The target is a flavodoxin-like domain-containing protein from Oscillospiraceae: MKYKMTVLYYSKAGNAEALARAIAREQQTKGDQIPPAYPCEAQKLLLIGLETNKAVDKQVNAFVRDLNPNRTKNVAFFCAGDDVSKLDELKSILKGNGVNVLDDVFTCQVKGGLFKAGKVSDEDIKKAVAWSNKVVDSLL

The starting design is a 63-residue minibinder: DRELEREFERLYRKYVYSGDPRWLQRFWDEFRDWYFKYYRGRYRDREDLRRWLRRRLREKYWN

Co-folded model of the target and the binder:
């Protein structure tokens, strides 16, 4: 049985990973980090999870630069954090490679205090799961 | 199970070829009603059934 979608994440703080694991569980499909152990070919959809509190890591950039329609037809992004401008270059690369980038991007606020790193809430996780269902349904 | 797969395929073909942009919602509505009223399989929760259905559609028909 071939997977037709994969949930990928790059996560230093664990927040994008938490979203990704819940989404992969909901969709009953594979979750993996970037760079992935699974090569991600012949996919209908990649869901790519990032944390927006820092610049996009060069490993994420390199992975996205190597995507094309033979590897995936569609990409949608989900973010721990709300700085969607961090996606601009990645979206431009994907579009230039002929991959369809869905406009519907999940974001949530990850607020911490001066001395405490922020964490995604259970409510944010539920919202990310609902978002993933909407994205998958749009491509059925 | 043969009964489940037969009804799944029948309803999919009924709605995907209907020309209705809401075909997926109509398919889910009718499949869900049939499942809980007549088939009565192991899924008792609507969300578990919808999750299975979403995955099954991808497995069979995403090309």
């Amino acid at each position: 049985m071939k997977y037709k979608m994969t949930v990928l994440y790059y996560s230093k703080a664990g927040n994008a990973e938490a979203l990704a694991r819940a989404i992969a569980r909901e969709q009953q499909t594979k979750g993996d980090q970037i760079p992935p152990a699974y090569p991600c070919e012949a996919q209908k959809l990649l869901l790519i999870g990032l944390e927006t509190n820092k610049a996009v890591d060069k490993q994420v950039n390199a992975f996205v630069r190597d995507l094309n329609p033979n590897r995936t037809k569609n990409v949608a992004f989900f973010c721990a954090g709300d700085d969607v401008s961090k996606l601009d270059e990645l979206k431009s690369i994907l579009k230039g490679n002929g991959v369809n980038v869905l406009d519907d991007v999940f974001t949530c606020q990850v607020k911490g205090g001066l001395f405490k790193a922020g964490k995604v809430s259970d409510e944010d996780i539920k919202k990310a799961v609902a978002w993933s269902n909407k994205v998958v349904d749009s491509l059925l | 199970d043969r009964e489940l797969e037969r009804e799944f395929e029948r309803l999919y073909r009924k709605y995907v070829y209907s020309g209705d942009p809401r075909w997926l919602q109509r398919f889910w509505d009718e499949f869900r009603d049939w499942y809980f009223k007549y088939y009565r399989g192991r899924y008792r929760d609507r969300e578990d059934l919808r999750r299975w259905l979403r995955r099954r559609l991808r497995e069979k028909y995403w090309n």

The site on the target combines helical residues (E26, Q27, N133, V136, D137, L139), strand residues (K4, M5, L45) and loop residues (Q28, T29, K44, L140). The starting binder meets it with W23 and L24 from helix 2, with R50, R51, R54, R55, L57 and R58 from helix 3, and with W62 from the loop at its C-terminus. All structures and outcomes here are computed, so each statement about binding is a prediction from a modelled interface, with no measurement behind it. Every variant replaces a binder residue and is compared with the parent, meaning the best design up to that point.

R55M is predicted to be tolerated, with essentially no change in binding. In the parent, this helix 3 arginine lies against the target's Q28 and hydrogen bonds to it. Methionine keeps the packing and gives up the bond, which suggests that a long, flexible side chain does most of what is needed here. With nothing gained, the starting design remains the parent.

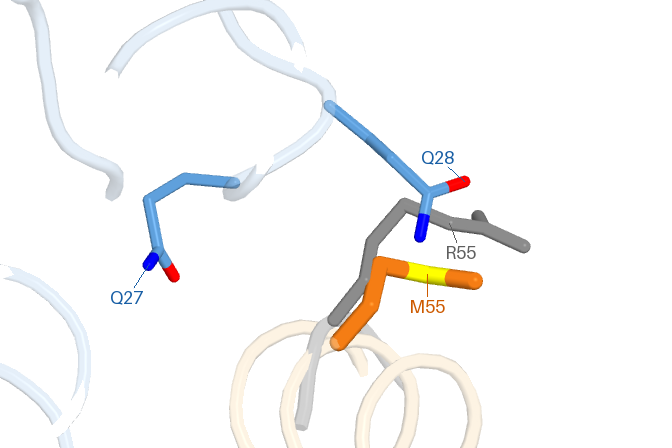
R55M beside target Q27 and Q28, with the old side chain in gray, the new one in orange and the target's residues in blue. The close-ups each come from a single predicted structure, whose polar contacts are dashed; the text counts only contacts that most of the models share.

R58Y is expected to reduce affinity sharply. The binder's R58 rests on target M5 and V136 and hydrogen bonds to Q27, including its backbone. The tyrosine variant cannot be placed reliably on the target, so there are no new contacts to read. A rigid ring probably cannot follow the arginine's path across the nonpolar residues to the polar groups beyond.

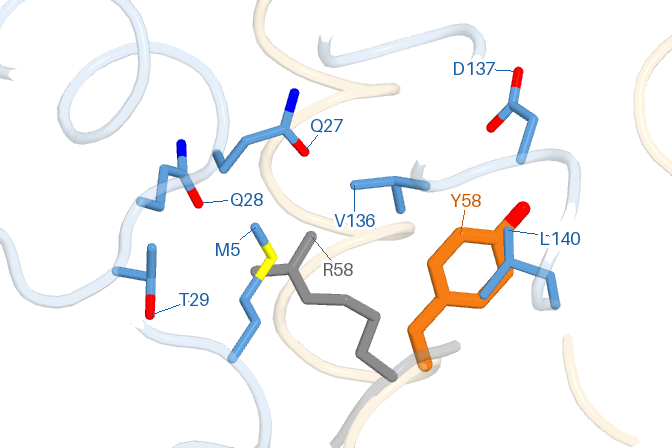
R58Y overlaid on the parent's pose, among target M5, Q27, Q28 and V136.

W62V brings a large predicted loss. The tryptophan nestles among target K4, M5, K44, L45, L139 and L140, and makes hydrogen bonds with K4 and the backbone of L139. With valine, the model finds no dependable binding arrangement. Valine is also hydrophobic, but it is likely too small to cover this patch, and its side chain cannot donate a hydrogen bond.

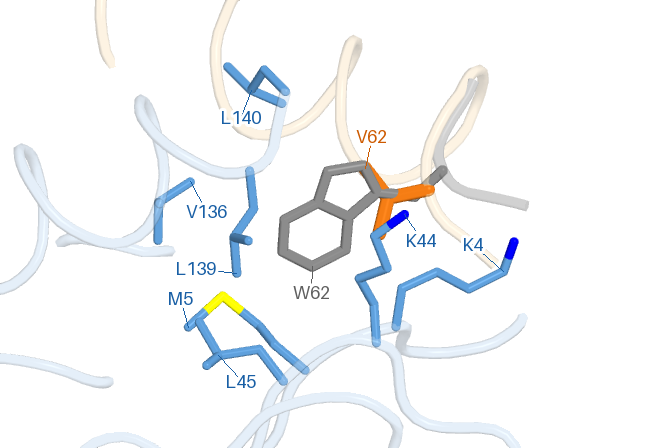
W62V superimposed on the parent's pose, with target K4, M5, K44, L45, L139 and L140.

With R51H, the modelled interaction gets much weaker. R51 lies along the target's E26 and forms a salt bridge with it, whereas the histidine variant has no trustworthy placement. Histidine is shorter and mostly uncharged at neutral pH, so losing that charge pair is a plausible cause.

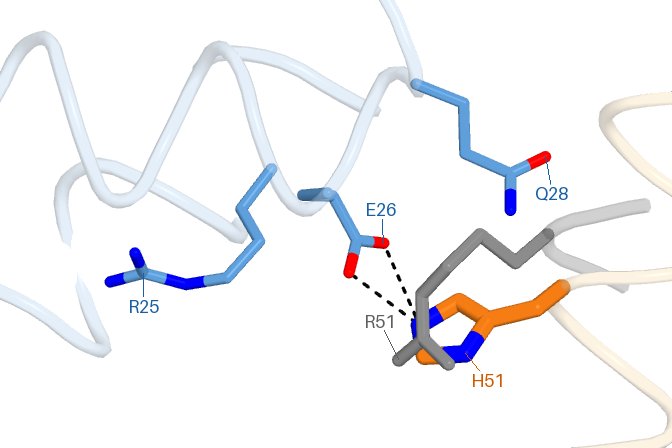
R51H near target R25, E26 and Q28.

R54N is predicted to be severely damaging. The binder's R54 hydrogen bonds to target N133, touches both N133 and V136, and pairs its charge with D137. How the asparagine variant would dock is uncertain. Asparagine can hydrogen bond, but it lacks the length and positive charge that seem to let arginine engage successive turns of this target helix.

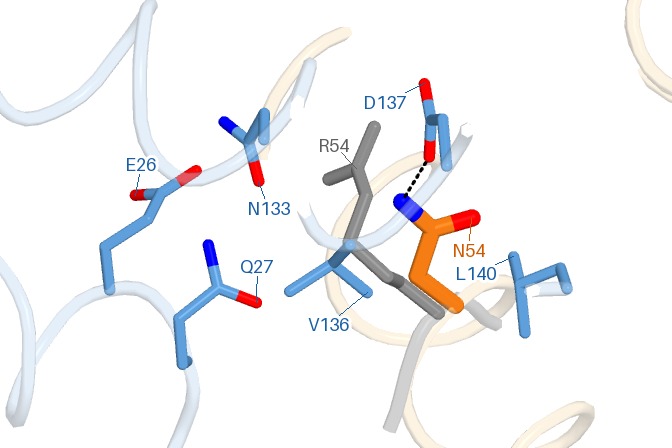
R54N with target N133, V136 and D137.

N63T is predicted to strengthen binding. The binder's last residue only grazes target K4 and K44 as asparagine, but as threonine it makes a hydrogen bond to K44 through its backbone. Next door, W62 picks up contact with target Y3, while R58 loses one hydrogen bond to Q27 and keeps the one to that residue's backbone. Since the new bond uses the binder's main chain, the benefit may come from the tail settling differently. N63T is carried forward in the new parent.

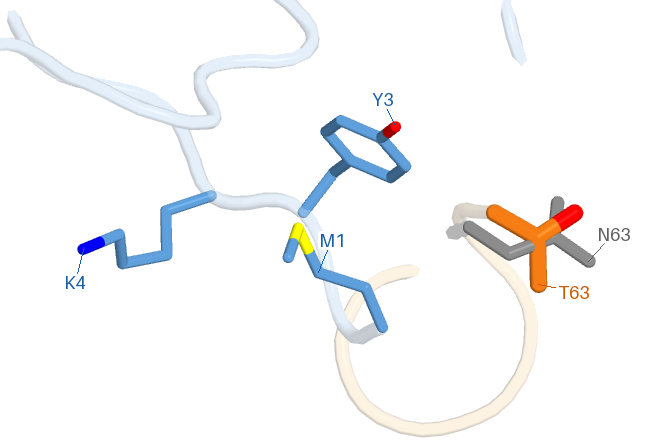
N63T alongside target M1, Y3 and K4.

R58M, made on this parent, is expected to reduce affinity. Methionine still leans on target M5 and also reaches V136, but the hydrogen bond to the Q27 backbone disappears. Elsewhere, the binder's R51 loses contact with target Q28, and W62 with Y3. The setback is smaller than with tyrosine, which suggests that a flexible chain fits the space but does only part of the job without arginine's polar tip.

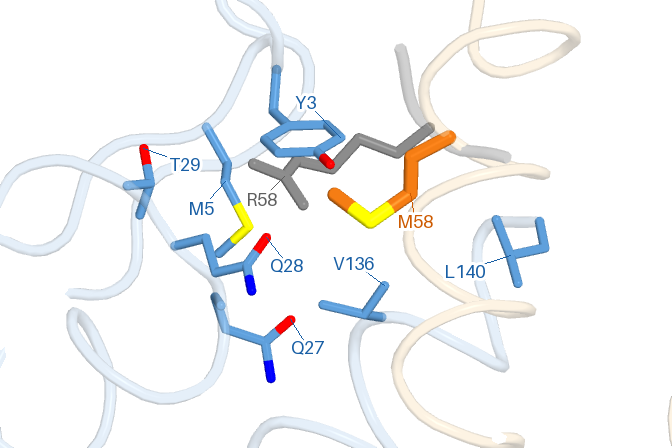
R58M with target M5, Q27, Q28 and V136.

E59I is predicted to weaken binding greatly. This helix 3 glutamate only brushes the target's K2, yet the isoleucine variant has no reliable docked structure. So faint a contact does not explain the result. The negative charge might help near K2 or within the binder's arginine-rich helix, but that is conjecture.

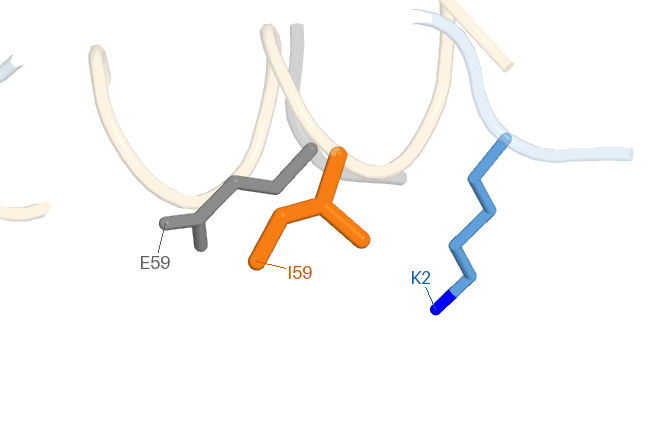
E59I placed on the parent's pose, next to target K2.

For L57F, the modelled interaction gets far weaker. The parent's L57, in helix 3, sits against the target's L140, and with phenylalanine the binder's position becomes uncertain. Both side chains are hydrophobic, so shape is the likelier problem: the larger ring may crowd L140 or the binder's own neighbouring residues.

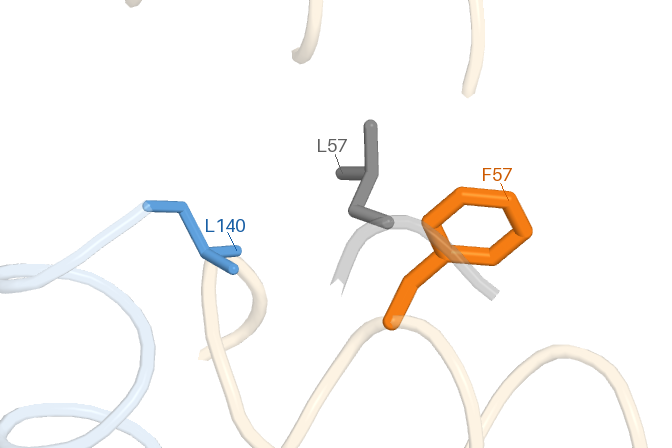
L57F overlaid on the parent's pose, beside target L140.

R58Y, now in the N63T background, again gives a large predicted loss. It removes the arginine's contact with target M5 and its hydrogen bond to the Q27 backbone, and no credible complex emerges. The altered tail evidently does not compensate for a ring at this position.

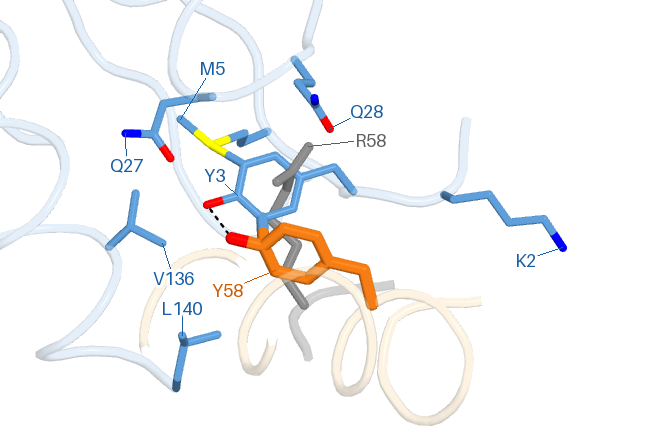
R58Y in the N63T background, with target M5, Q27, Q28 and V136.

W62D is expected to cut affinity drastically. In this parent, the tryptophan spans target Y3, K4, M5, K44, L45, L139 and L140 and still bonds to the L139 backbone. Aspartate leaves the binding geometry unresolved. The nearby target lysines might seem to invite an acid, but a small charged group is a poor substitute for a broad ring against methionine and leucines. Together with valine, this points to a need for a large nonpolar surface.

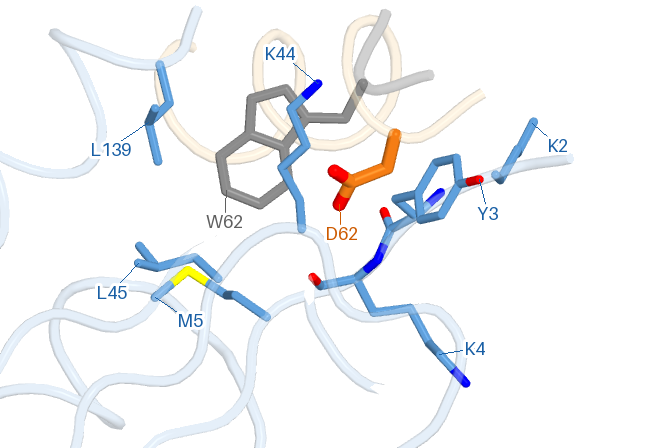
W62D superimposed on the parent's pose, among target K4, M5, K44, L45 and L139.

L57V is predicted to be advantageous. Leucine touches the target's L140, while the shorter valine makes no consistent contact with the target at all, so the contacts do not account for the gain. One reading, which also fits the phenylalanine result, is that less bulk here lets the surrounding residues seat more comfortably. The parent becomes L57V+N63T.

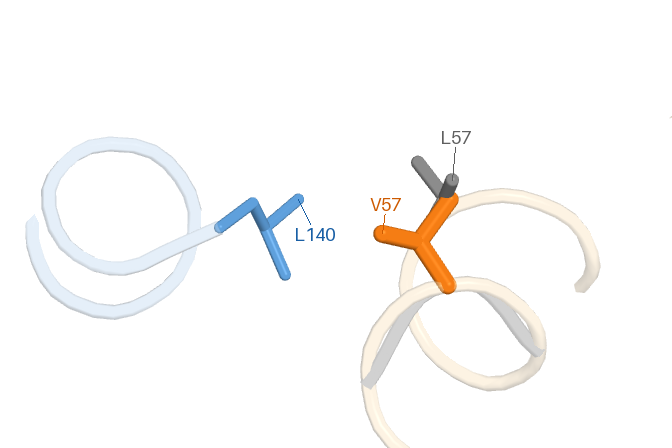
L57V beside target L140.

R54H is predicted to weaken binding substantially. Histidine does hydrogen bond to target D137, and the binder's W62 gains a main-chain hydrogen bond with target Y3. However, the salt bridge to D137 is gone, as are the packing and hydrogen bond with N133. As with asparagine, a shorter polar residue seems unable to replace arginine's reach and charge.

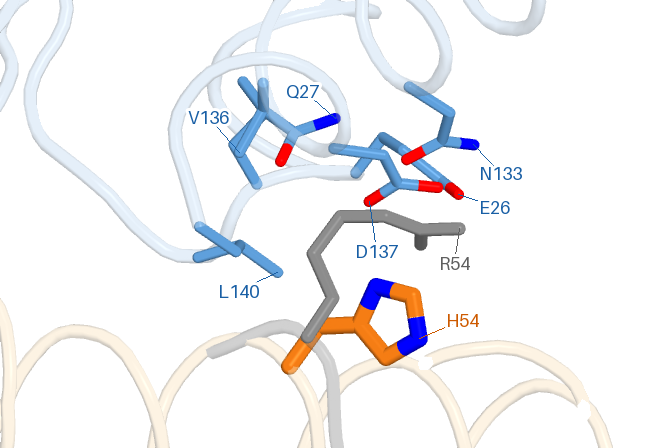
R54H near target N133, V136 and D137.

R58Y on the L57V+N63T parent is once more predicted to be highly damaging. The arginine still touches target M5 and bonds to the Q27 backbone, and the tyrosine variant again has no convincing placement. Trimming the adjacent residue 57 apparently does nothing to accommodate the ring.

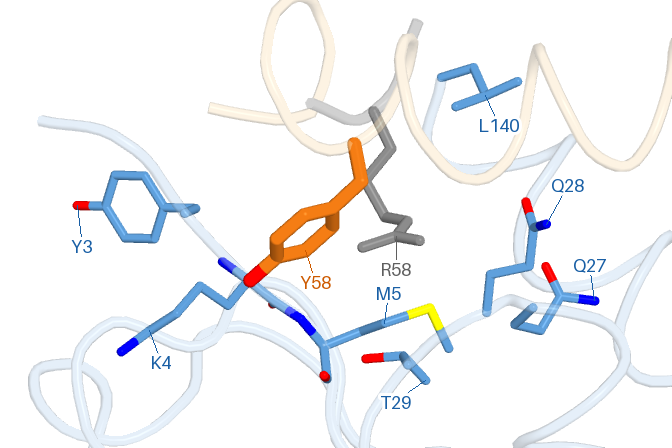
R58Y laid over the L57V+N63T parent's pose, with target M5, Q27 and Q28.

E59K leads to a steep predicted loss. E59 has no persistent target contact in this parent, and the lysine variant cannot be docked with confidence, so direct contacts offer no explanation. Both isoleucine and lysine remove a negative charge, which is consistent with an indirect electrostatic role for the glutamate, though it does not establish one.

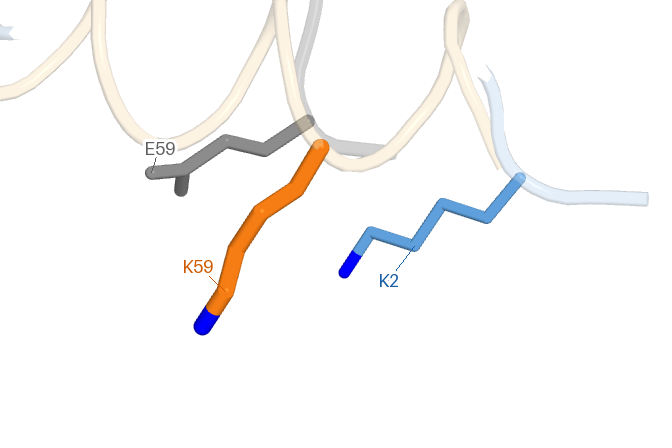
E59K overlaid on the parent's pose, near target K2.

With L24I, the modelled interaction gets much weaker. This helix 2 leucine only skims target D137 and L140, whereas isoleucine does pack against L140. That closer contact leaves the loss unexplained. Isoleucine branches nearer the backbone and may disturb the binder's own helix packing.

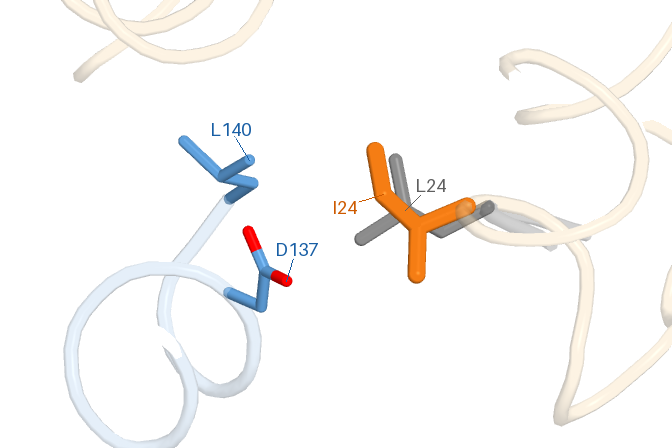
L24I with target D137 and L140.

The best design overall is L57V+N63T, with a confidently modelled interface and a large predicted gain over the start: DRELEREFERLYRKYVYSGDPRWLQRFWDEFRDWYFKYYRGRYRDREDLRRWLRRRVREKYWT

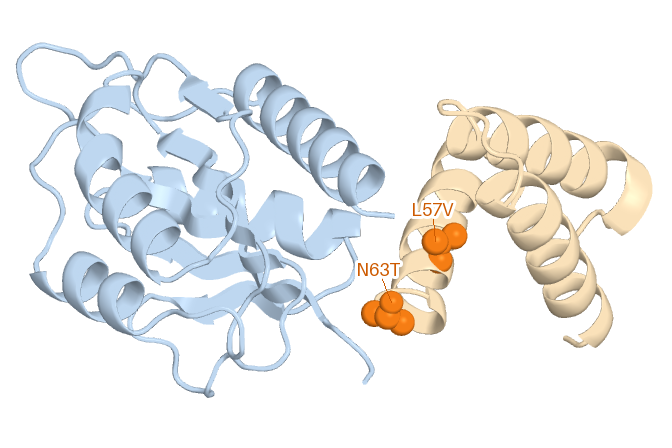
The whole final complex, with the target in pale blue, the binder in pale orange and the side chains changed from the start, V57 and T63, as orange spheres.

For this target, the predictions favor a large aromatic anchor backed by a row of arginines. The binder's W62 covers the patch formed by target K4, M5, K44, L45, L139 and L140 and bonds to the L139 backbone, while W23 adds packing on L140. Along helix 3, R51 pairs with target E26, R54 engages target N133 and D137, and R58 crosses target M5 to reach the Q27 backbone. These positions appear to need arginine's length together with its charged, hydrogen-bonding tip. Position 55, against target Q28, accepts methionine as well as arginine.

Around that core, the predictions favor a compact valine at 57 and threonine at 63, and keeping L24 and E59 even though they have little direct contact with the target. They argue against small side chains at 62, shorter and largely neutral ones at 51 and 54, tyrosine or methionine at 58, and added bulk at 57.